The starting design was a nanobody modelled against a bacterial 4-hydroxybenzoyl-CoA thioesterase. All structures and binding effects here are computed predictions and may be mistaken.

Target sequence: MTRPAYVHRHRVPFEETNLTGNVYFAHYVRWQGHCRESFLAEHAPQTVAALDDGLALVTVACGMEYLRECRALDDIDIHMSLRHVAGSRVTMDFAYWRAAPGPRELVARGHQTIACMRRDGDRMEPEPVPLELRAALEPYQPVAAVR

Starting nanobody: QVQLQESGGGLVAAGGSLRLSCAASGNLGSDNIMGWYRQAPGKERELVASITRSGRTHYADSVKGRFTISRDNAKNTVYLAMASLKPEDTAVYYCAAIIFYYDGGGYGVLTAKLYWGQGTQVTVSS

Modelled complex:
Amino acid sequence: MTRPAYVHRHRVPFEETNLTGNVYFAHYVRWQGHCRESFLAEHAPQTVAALDDGLALVTVACGMEYLRECRALDDIDIHMSLRHVAGSRVTMDFAYWRAAPGPRELVARGHQTIACMRRDGDRMEPEPVPLELRAALEPYQPVAAVR
Amino acid sequence: QVQLQESGGGLVAAGGSLRLSCAASGNLGSDNIMGWYRQAPGKERELVASITRSGRTHYADSVKGRFTISRDNAKNTVYLAMASLKPEDTAVYYCAAIIFYYDGGGYGVLTAKLYWGQGTQVTVSS
Repeated sequence: MTRPAYVHRHRVPFEETNLTGNVYFAHYVRWQGHCRESFLAEHAPQTVAALDDGLALVTVACGMEYLRECRALDDIDIHMSLRHVAGSRVTMDFAYWRAAPGPRELVARGHQTIACMRRDGDRMEPEPVPLELRAALEPYQPVAAVR
Repeated sequence: QVQLQESGGGLVAAGGSLRLSCAASGNLGSDNIMGWYRQAPGKERELVASITRSGRTHYADSVKGRFTISRDNAKNTVYLAMASLKPEDTAVYYCAAIIFYYDGGGYGVLTAKLYWGQGTQVTVSS
């Protein structure tokens, strides 16, 4: 049984690289943002509508483990999976696979926790993860009792 | 201030083809996703296909291999080429533009602005 993940493909442009040719480390987190944007547009259109109507997704934590450097023109498959949902919070795991050039290779791992918040004037209050978003993420949650 | 104008819908026999167009007026900014959603009677609106400004595409499983989304950034126009149409593709098709915002007062706060066209009917007869 394969591990379920939402896959976002990214080709590394030269502008994401340092003078030395490797990708500047912070861009990996930016790619997490792109991945979740694409996910929302595809699977959670009502949640996107809610983002226009007072809902906000606040990144409360993120992290990266860098295993191999990436370079311009690398094709990176970013696999997003659901770690868990708890109240107003969602934690996602990311695996970064260089698909080309060369053999497929895991180059980084990451994670991100977001909090679902409702704007009320100048303040934000936590609210439960929207039902649509929770349902959209569930297919991408590995079964804890199975491998 | 973004306005979306669809064209290209109509009646077509099963197995036929249609090409939808959606022209955007107003300021989309530099980062946006455009796409097509559809809504059949009694069903929820669902994503059909989306495309980023850089050209990255995504398709619903039900249309993969049959539909192609493309985009002309100079004209702010998105296209949906629909082939091998089935009666199940019958729906109102809506163009959409999604602009994601990362709030400058607190990095990592994601919100969005969502714009819709008025919709164009696609009817596939059996």

Numbering runs sequentially along each chain, without an antibody scheme. The nanobody's CDR3 loop made most of the contacts. Its Ile98, Phe100 and Tyr102 lay against the target's helical surface, while Gly108 and Leu110 paired backbones with the target strand carrying Leu57 and Thr59. Its Asp103 and Lys113 formed salt bridges with target Arg119 and Asp52, respectively. CDR2 and the framework rested near target His8, Glu42 and Pro45. Each trial altered the best design so far, called the parent sequence.

## Trial 1: L114Y

L114Y, in CDR3, was predicted to bind far worse. Leucine had packed against target Ala49, with its backbone hydrogen-bonded to target Asp52. The variant could not be placed reliably, so poor fit of the larger ring is only an inference.

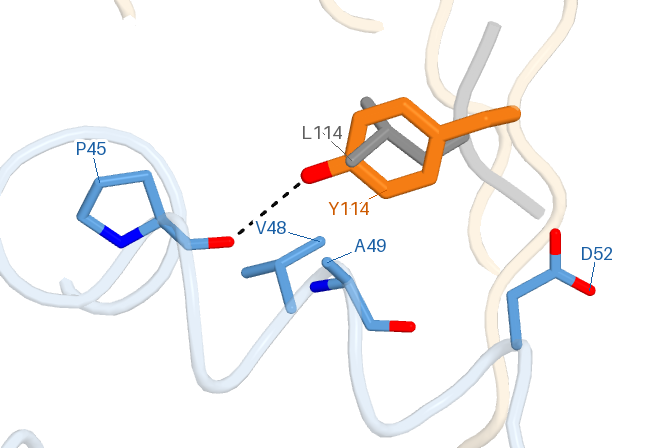
L114Y near target Val48, Ala49 and Asp52, with the old side chain gray, the new one orange and the target's residues blue. These views use one predicted model apiece and draw its polar contacts as dashes; the text goes by what most predictions agree on, which may be fewer bonds.

## Trial 2: F100Q

With F100Q, also in CDR3, predicted binding was worse. The phenylalanine ring had covered target Glu37 and Leu40. The variant's position was uncertain, but a polar amide probably replaced that nonpolar surface poorly.

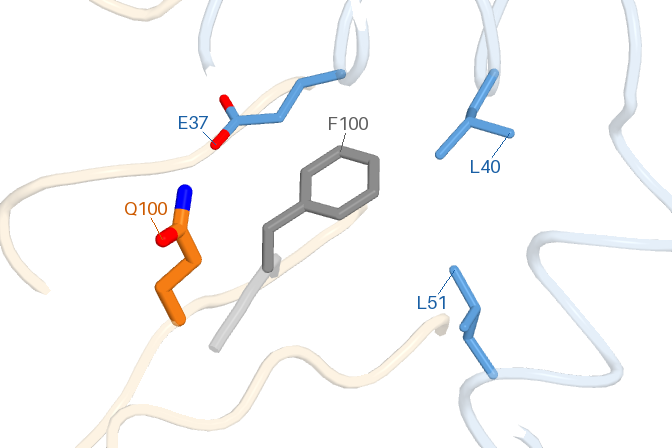
F100Q near target Glu37, Leu40 and Leu51, with the variant laid onto the earlier design's pose.

## Trial 3: F100N

The F100N variant was predicted to bind far worse. Again no dependable placement emerged. Asparagine is polar and shorter than glutamine, so it may have covered even less of target Glu37 and Leu40.

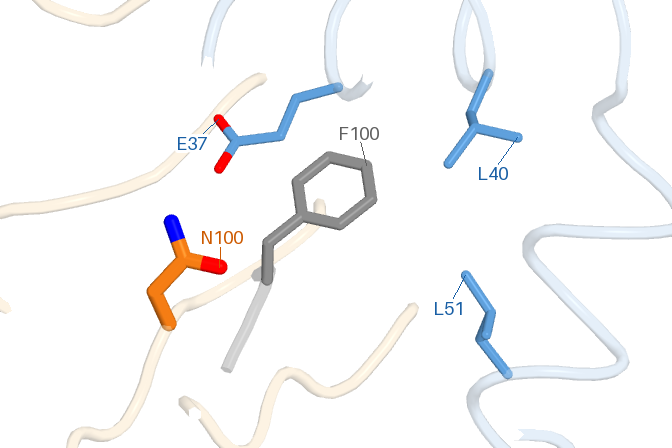
F100N beside target Glu37, Leu40 and Leu51, overlaid on the earlier design's pose.

## Trial 4: G108F

G108F made predicted binding far worse. This CDR3 glycine had hydrogen-bonded through its backbone to target Thr59. A bulky ring may have disturbed that pairing, although the model was too uncertain to show it.

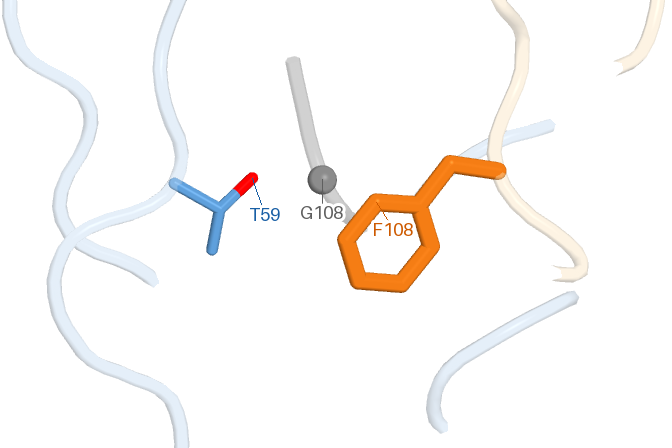
G108F near target Thr59, with the variant superimposed on the earlier design's pose.

## Trial 5: I33F

I33F, in CDR1, was predicted to bind better. Isoleucine had only grazed target Glu37 and Ala41, whereas phenylalanine settled against both and against target Ser38. The broad ring probably filled spare room over the helix. Although binder Arg56 lost contact with target His8, this variant became the parent sequence.

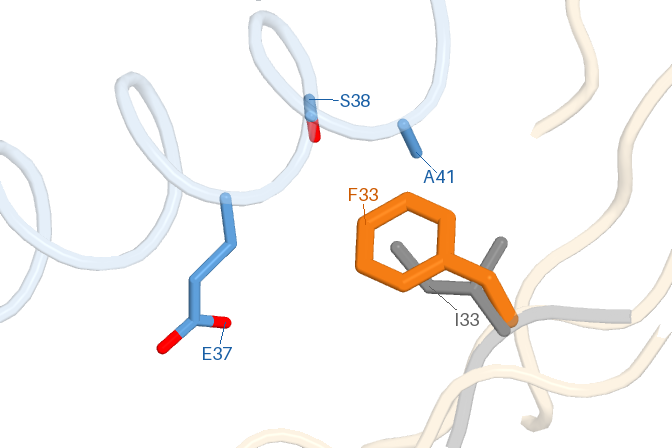
I33F with target Glu37, Ser38 and Ala41.

## Trial 6: G108E

G108E left predicted binding about the same and was not kept. Glutamate preserved the backbone hydrogen bond to target Thr59 and added nothing. Glycine was therefore not essential, and a flexible side chain may have been easier to accommodate than a ring.

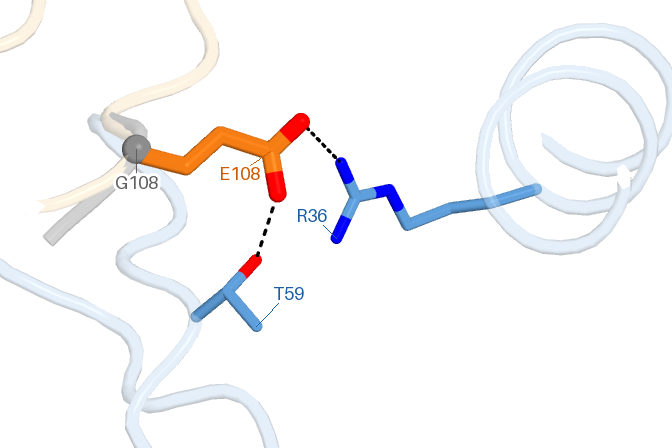
G108E near target Arg36 and Thr59.

## Trial 7: T52S

The CDR2 mutation T52S was predicted to bind better. Neither residue touched the target consistently. However, binder Arg56 gained hydrogen bonds to target Tyr6 and the Val7 backbone, plus a salt bridge to target Glu42. Binder Tyr37 and His58 lost hydrogen bonds to target Ala41 and Glu42, respectively. Removing a methyl group may have let the loop settle differently. T52S joined I33F in the parent sequence.

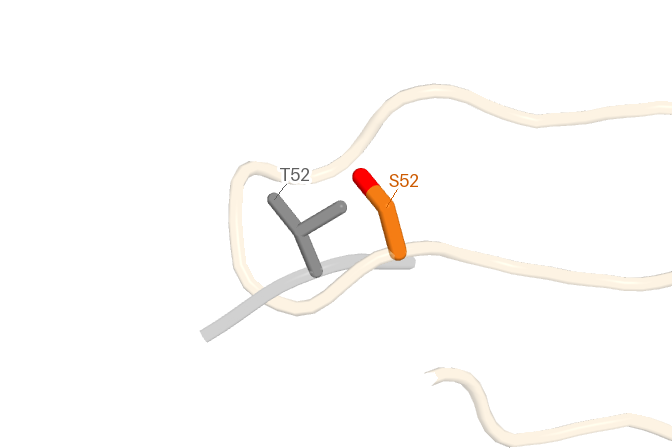
T52S, with no target residue close enough to be drawn.

## Trial 8: D103E

Predicted binding was essentially unchanged by D103E in CDR3. The longer acid kept the salt bridge to target Arg119, suggesting that either length could reach. A hydrogen bond to target Thr59 shifted from the backbone of binder Gly108 to that of Tyr107. The parent sequence retained aspartate.

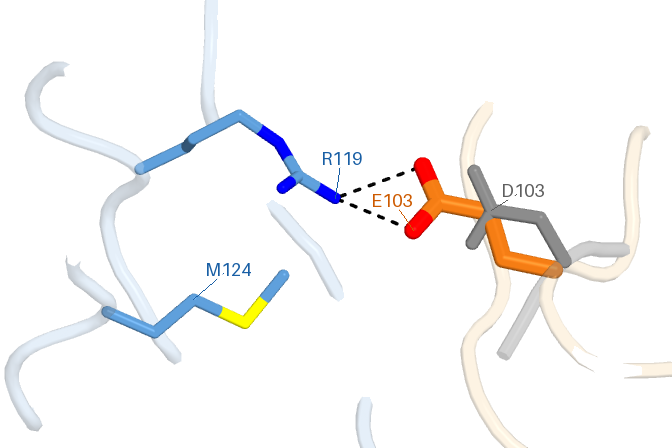
D103E beside target Arg119 and Met124.

## Trial 9: L114F

L114F was predicted to bind far worse. The ring kept contact with target Ala49 and traded packing on target Asp52 for Val48, while the backbone bond to Asp52 survived. Binder His58 even regained its hydrogen bond to target Glu42. These contacts did not explain the loss, but together with L114Y the result suggested a site poorly shaped for aromatics.

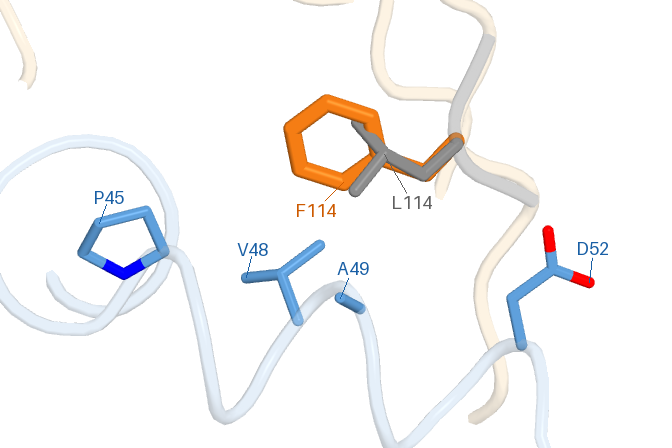
L114F among target Pro45, Val48, Ala49 and Asp52.

## Trial 10: D31N

D31N, in CDR1, made little difference to predicted binding. Aspartate had no lasting target contact, whereas asparagine, whose amide can donate to a carboxylate, hydrogen-bonded to target Glu37. Binder Thr111 lost its packing on target Ala56, perhaps offsetting this. The mutation was set aside.

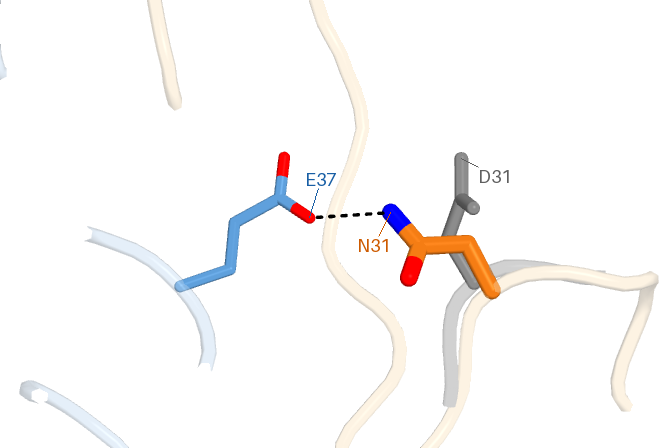
D31N with target Glu37.

## Trial 11: F100M

Predicted binding was far worse with F100M. Methionine still touched target Glu37 and Val48, but exchanged Leu40 for Ala41. Binder Ile98 lost its packing on target Ala41 and Val48, amid other gains and losses. Nonpolar character alone seemed insufficient, and the flat ring may also have supported its neighbours.

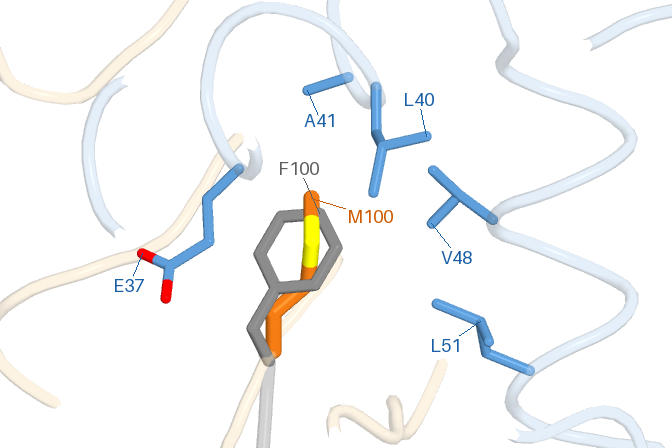
F100M among target Glu37, Leu40, Ala41, Val48 and Leu51.

## Trial 12: H58R

H58R, in CDR2, was predicted to bind far worse. Histidine had rested on target Glu42. Arginine kept that contact, hydrogen-bonded to the Glu42 backbone and reached target His43, but formed no salt bridge. The added contacts left the decline unexplained.

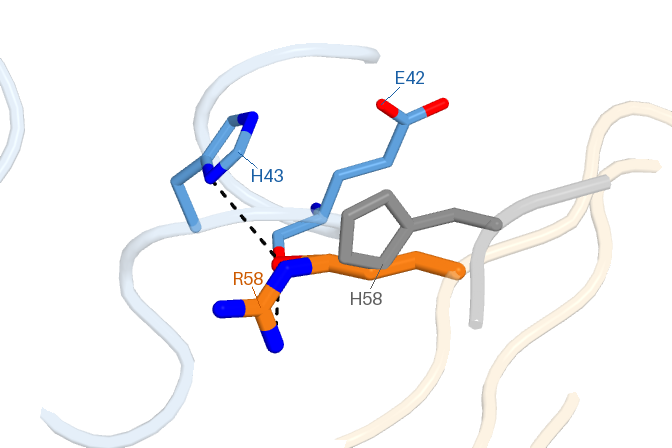
H58R beside target Glu42 and His43.

## Trial 13: D31N, H58Y and D103E

Together, D31N, H58Y and D103E were predicted to bind better. Binder Asn31 hydrogen-bonded to target Glu37, Glu103 kept the bridge to target Arg119, and Tyr58 extended histidine's packing on target Glu42 to His43. Binder Tyr107 also gained packing and a hydrogen bond with target Arg30, and took over a bond to target Thr59 from Gly108.

D31N and D103E had each been neutral alone, making the broader ring at 58 a plausible contributor. However, H58Y was never tried alone, and the gain may have required the combination. All three entered the parent sequence.

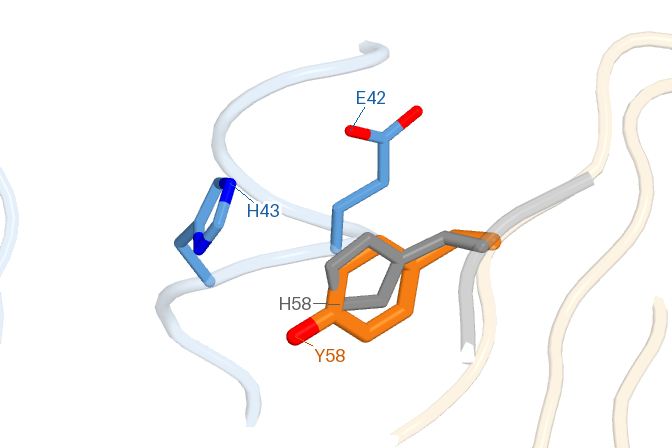
H58Y with target Glu42 and His43.

## Trial 14: K113Y

The CDR3 variant K113Y was predicted to bind far worse. Lysine had formed a salt bridge with target Asp52, which uncharged tyrosine cannot do. That loss was a likely cause, though the variant had no trustworthy modelled position.

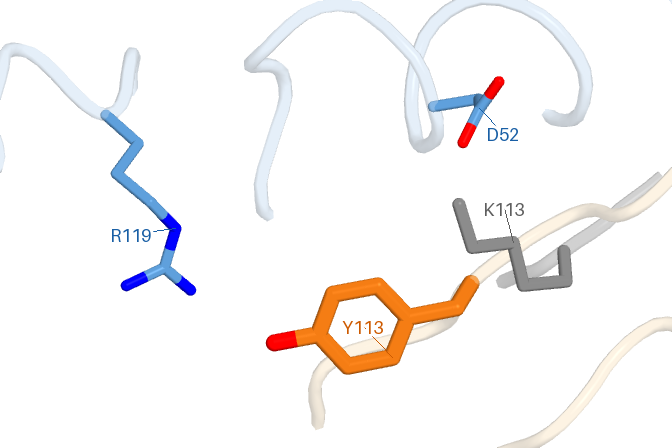
K113Y near target Asp52 and Arg119.

## Trial 15: F33W, Y107I and L110Q

Combining F33W, Y107I and L110Q gave far worse predicted binding. Binder Trp33 lacked phenylalanine's contact with target Glu37. Ile107 packed on target Thr59 but lost tyrosine's hydrogen bonds, including that to target Arg30. Gln110 kept leucine's contacts with target Leu57 and added a hydrogen bond to target Arg36. The losses plausibly outweighed the gains, but no single mutation could be blamed.

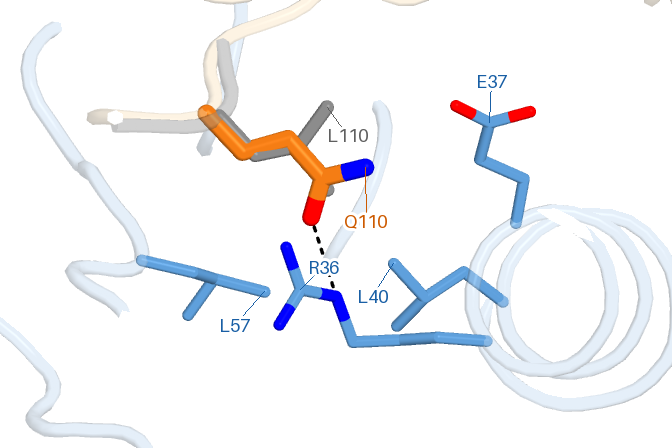
L110Q among target Arg36, Glu37, Leu40 and Leu57.

## Trial 16: N31Q, F33L and L114Y

The variant carrying N31Q, F33L and L114Y was predicted to bind far worse. Binder Gln31 touched target Glu37 without asparagine's hydrogen bond, and the smaller Leu33 kept only target Ala41. Tyr114 added packing on target Val48 and Asp52 and a hydrogen bond to the Ala49 backbone. L114Y had fared badly alone, but the thinner CDR1 contacts may also have mattered.

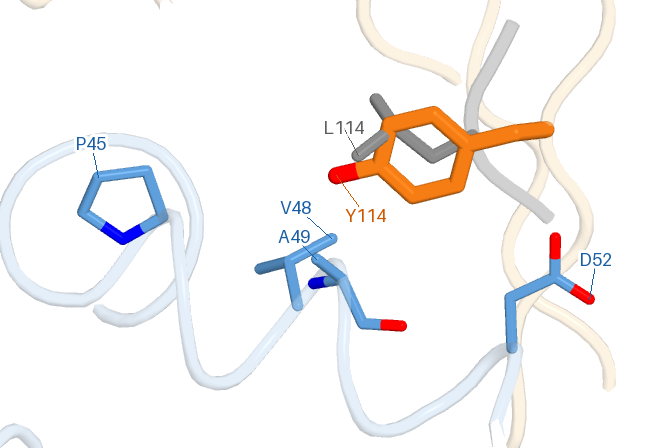
L114Y with target Pro45, Val48, Ala49 and Asp52.

## Trial 17: I98L

I98L, in CDR3, was predicted to bind worse. Both isomers packed on target Ala41 and Val48, but binder Tyr107 lost its hydrogen bond to target Arg30. The different branching may have shifted the loop, since the local contacts offered no explanation.

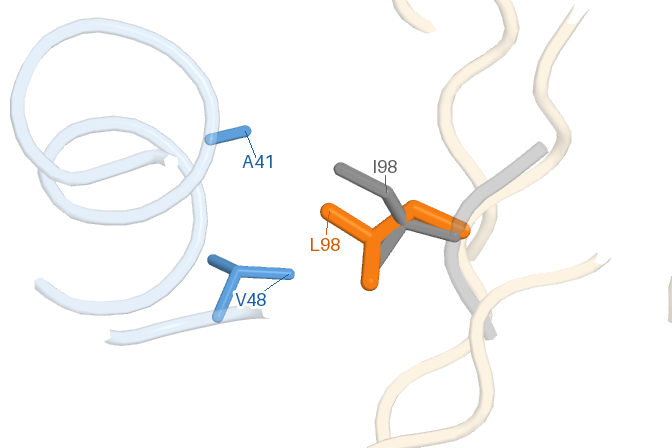
I98L beside target Ala41 and Val48.

## Trial 18: Y58V, F100L and Y107F

With Y58V, F100L and Y107F, predicted binding was far worse. Binder Val58 left target Glu42 and His43 for Pro45, and Leu100 exchanged target Leu40 for Val48. Phe107, lacking the hydroxyl, lost target Arg30 and lay against target Val58 and Thr59. Any of these changes could have contributed.

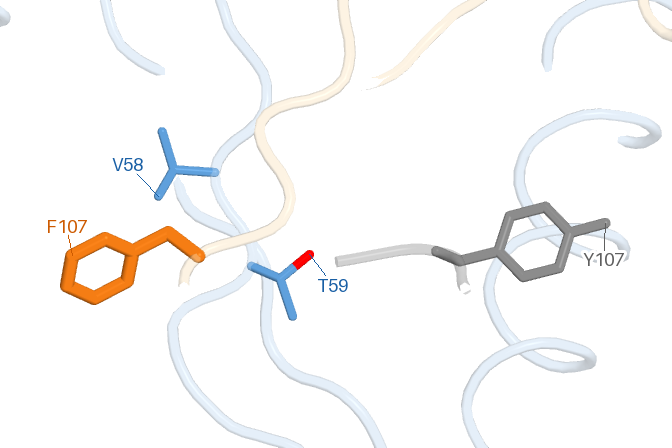
Y107F near target Val58 and Thr59, with the old binder laid onto the new pose.

## The final design

The best design came from trial 13 and carried D31N, I33F, T52S, H58Y and D103E. It was predicted to bind far better than the start, with a confidently modelled interface.

Final nanobody: QVQLQESGGGLVAAGGSLRLSCAASGNLGSNNFMGWYRQAPGKERELVASISRSGRTYYADSVKGRFTISRDNAKNTVYLAMASLKPEDTAVYYCAAIIFYYEGGGYGVLTAKLYWGQGTQVTVSS

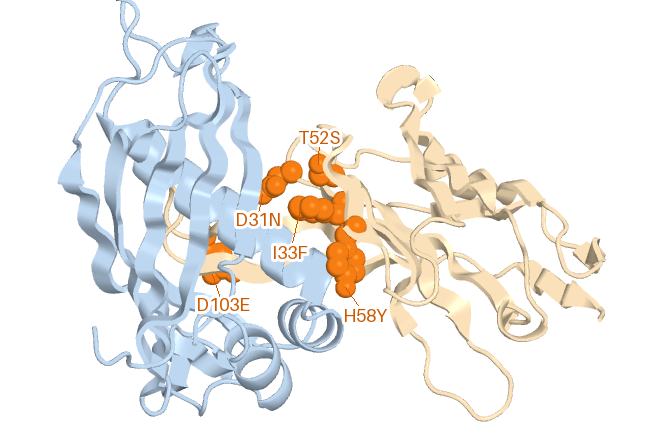
The final complex, with the target pale blue, the binder pale orange and side chains that differ from the start as orange spheres.

## What the target wants

The predictions favored closely fitted nonpolar side chains over the target's helices: binder Phe33 on target Glu37, Ser38 and Ala41, Phe100 on Glu37 and Leu40, Ile98 on Ala41 and Val48, and Leu114 on Ala49. Backbone pairing from binder positions 108, 110 and 112 to target Thr59, Leu57 and Leu51 persisted from start to finish.

Around this core, they favored lysine at binder position 113 facing target Asp52 and accepted either acid at 103 facing target Arg119. Serine was preferred at binder position 52, perhaps for positioning Arg56 against target Tyr6, Val7 and Glu42. Binder Tyr58 on target Glu42 and His43, Asn31 on Glu37 and Tyr107 on Arg30 belonged to the best design, though their individual benefits were not established.

The predictions disfavored aromatics at binder positions 113 and 114, phenylalanine at 108, arginine at 58, leucine at 98 and every replacement tried for Phe100. Extra contacts alone were an unreliable guide to better predicted binding.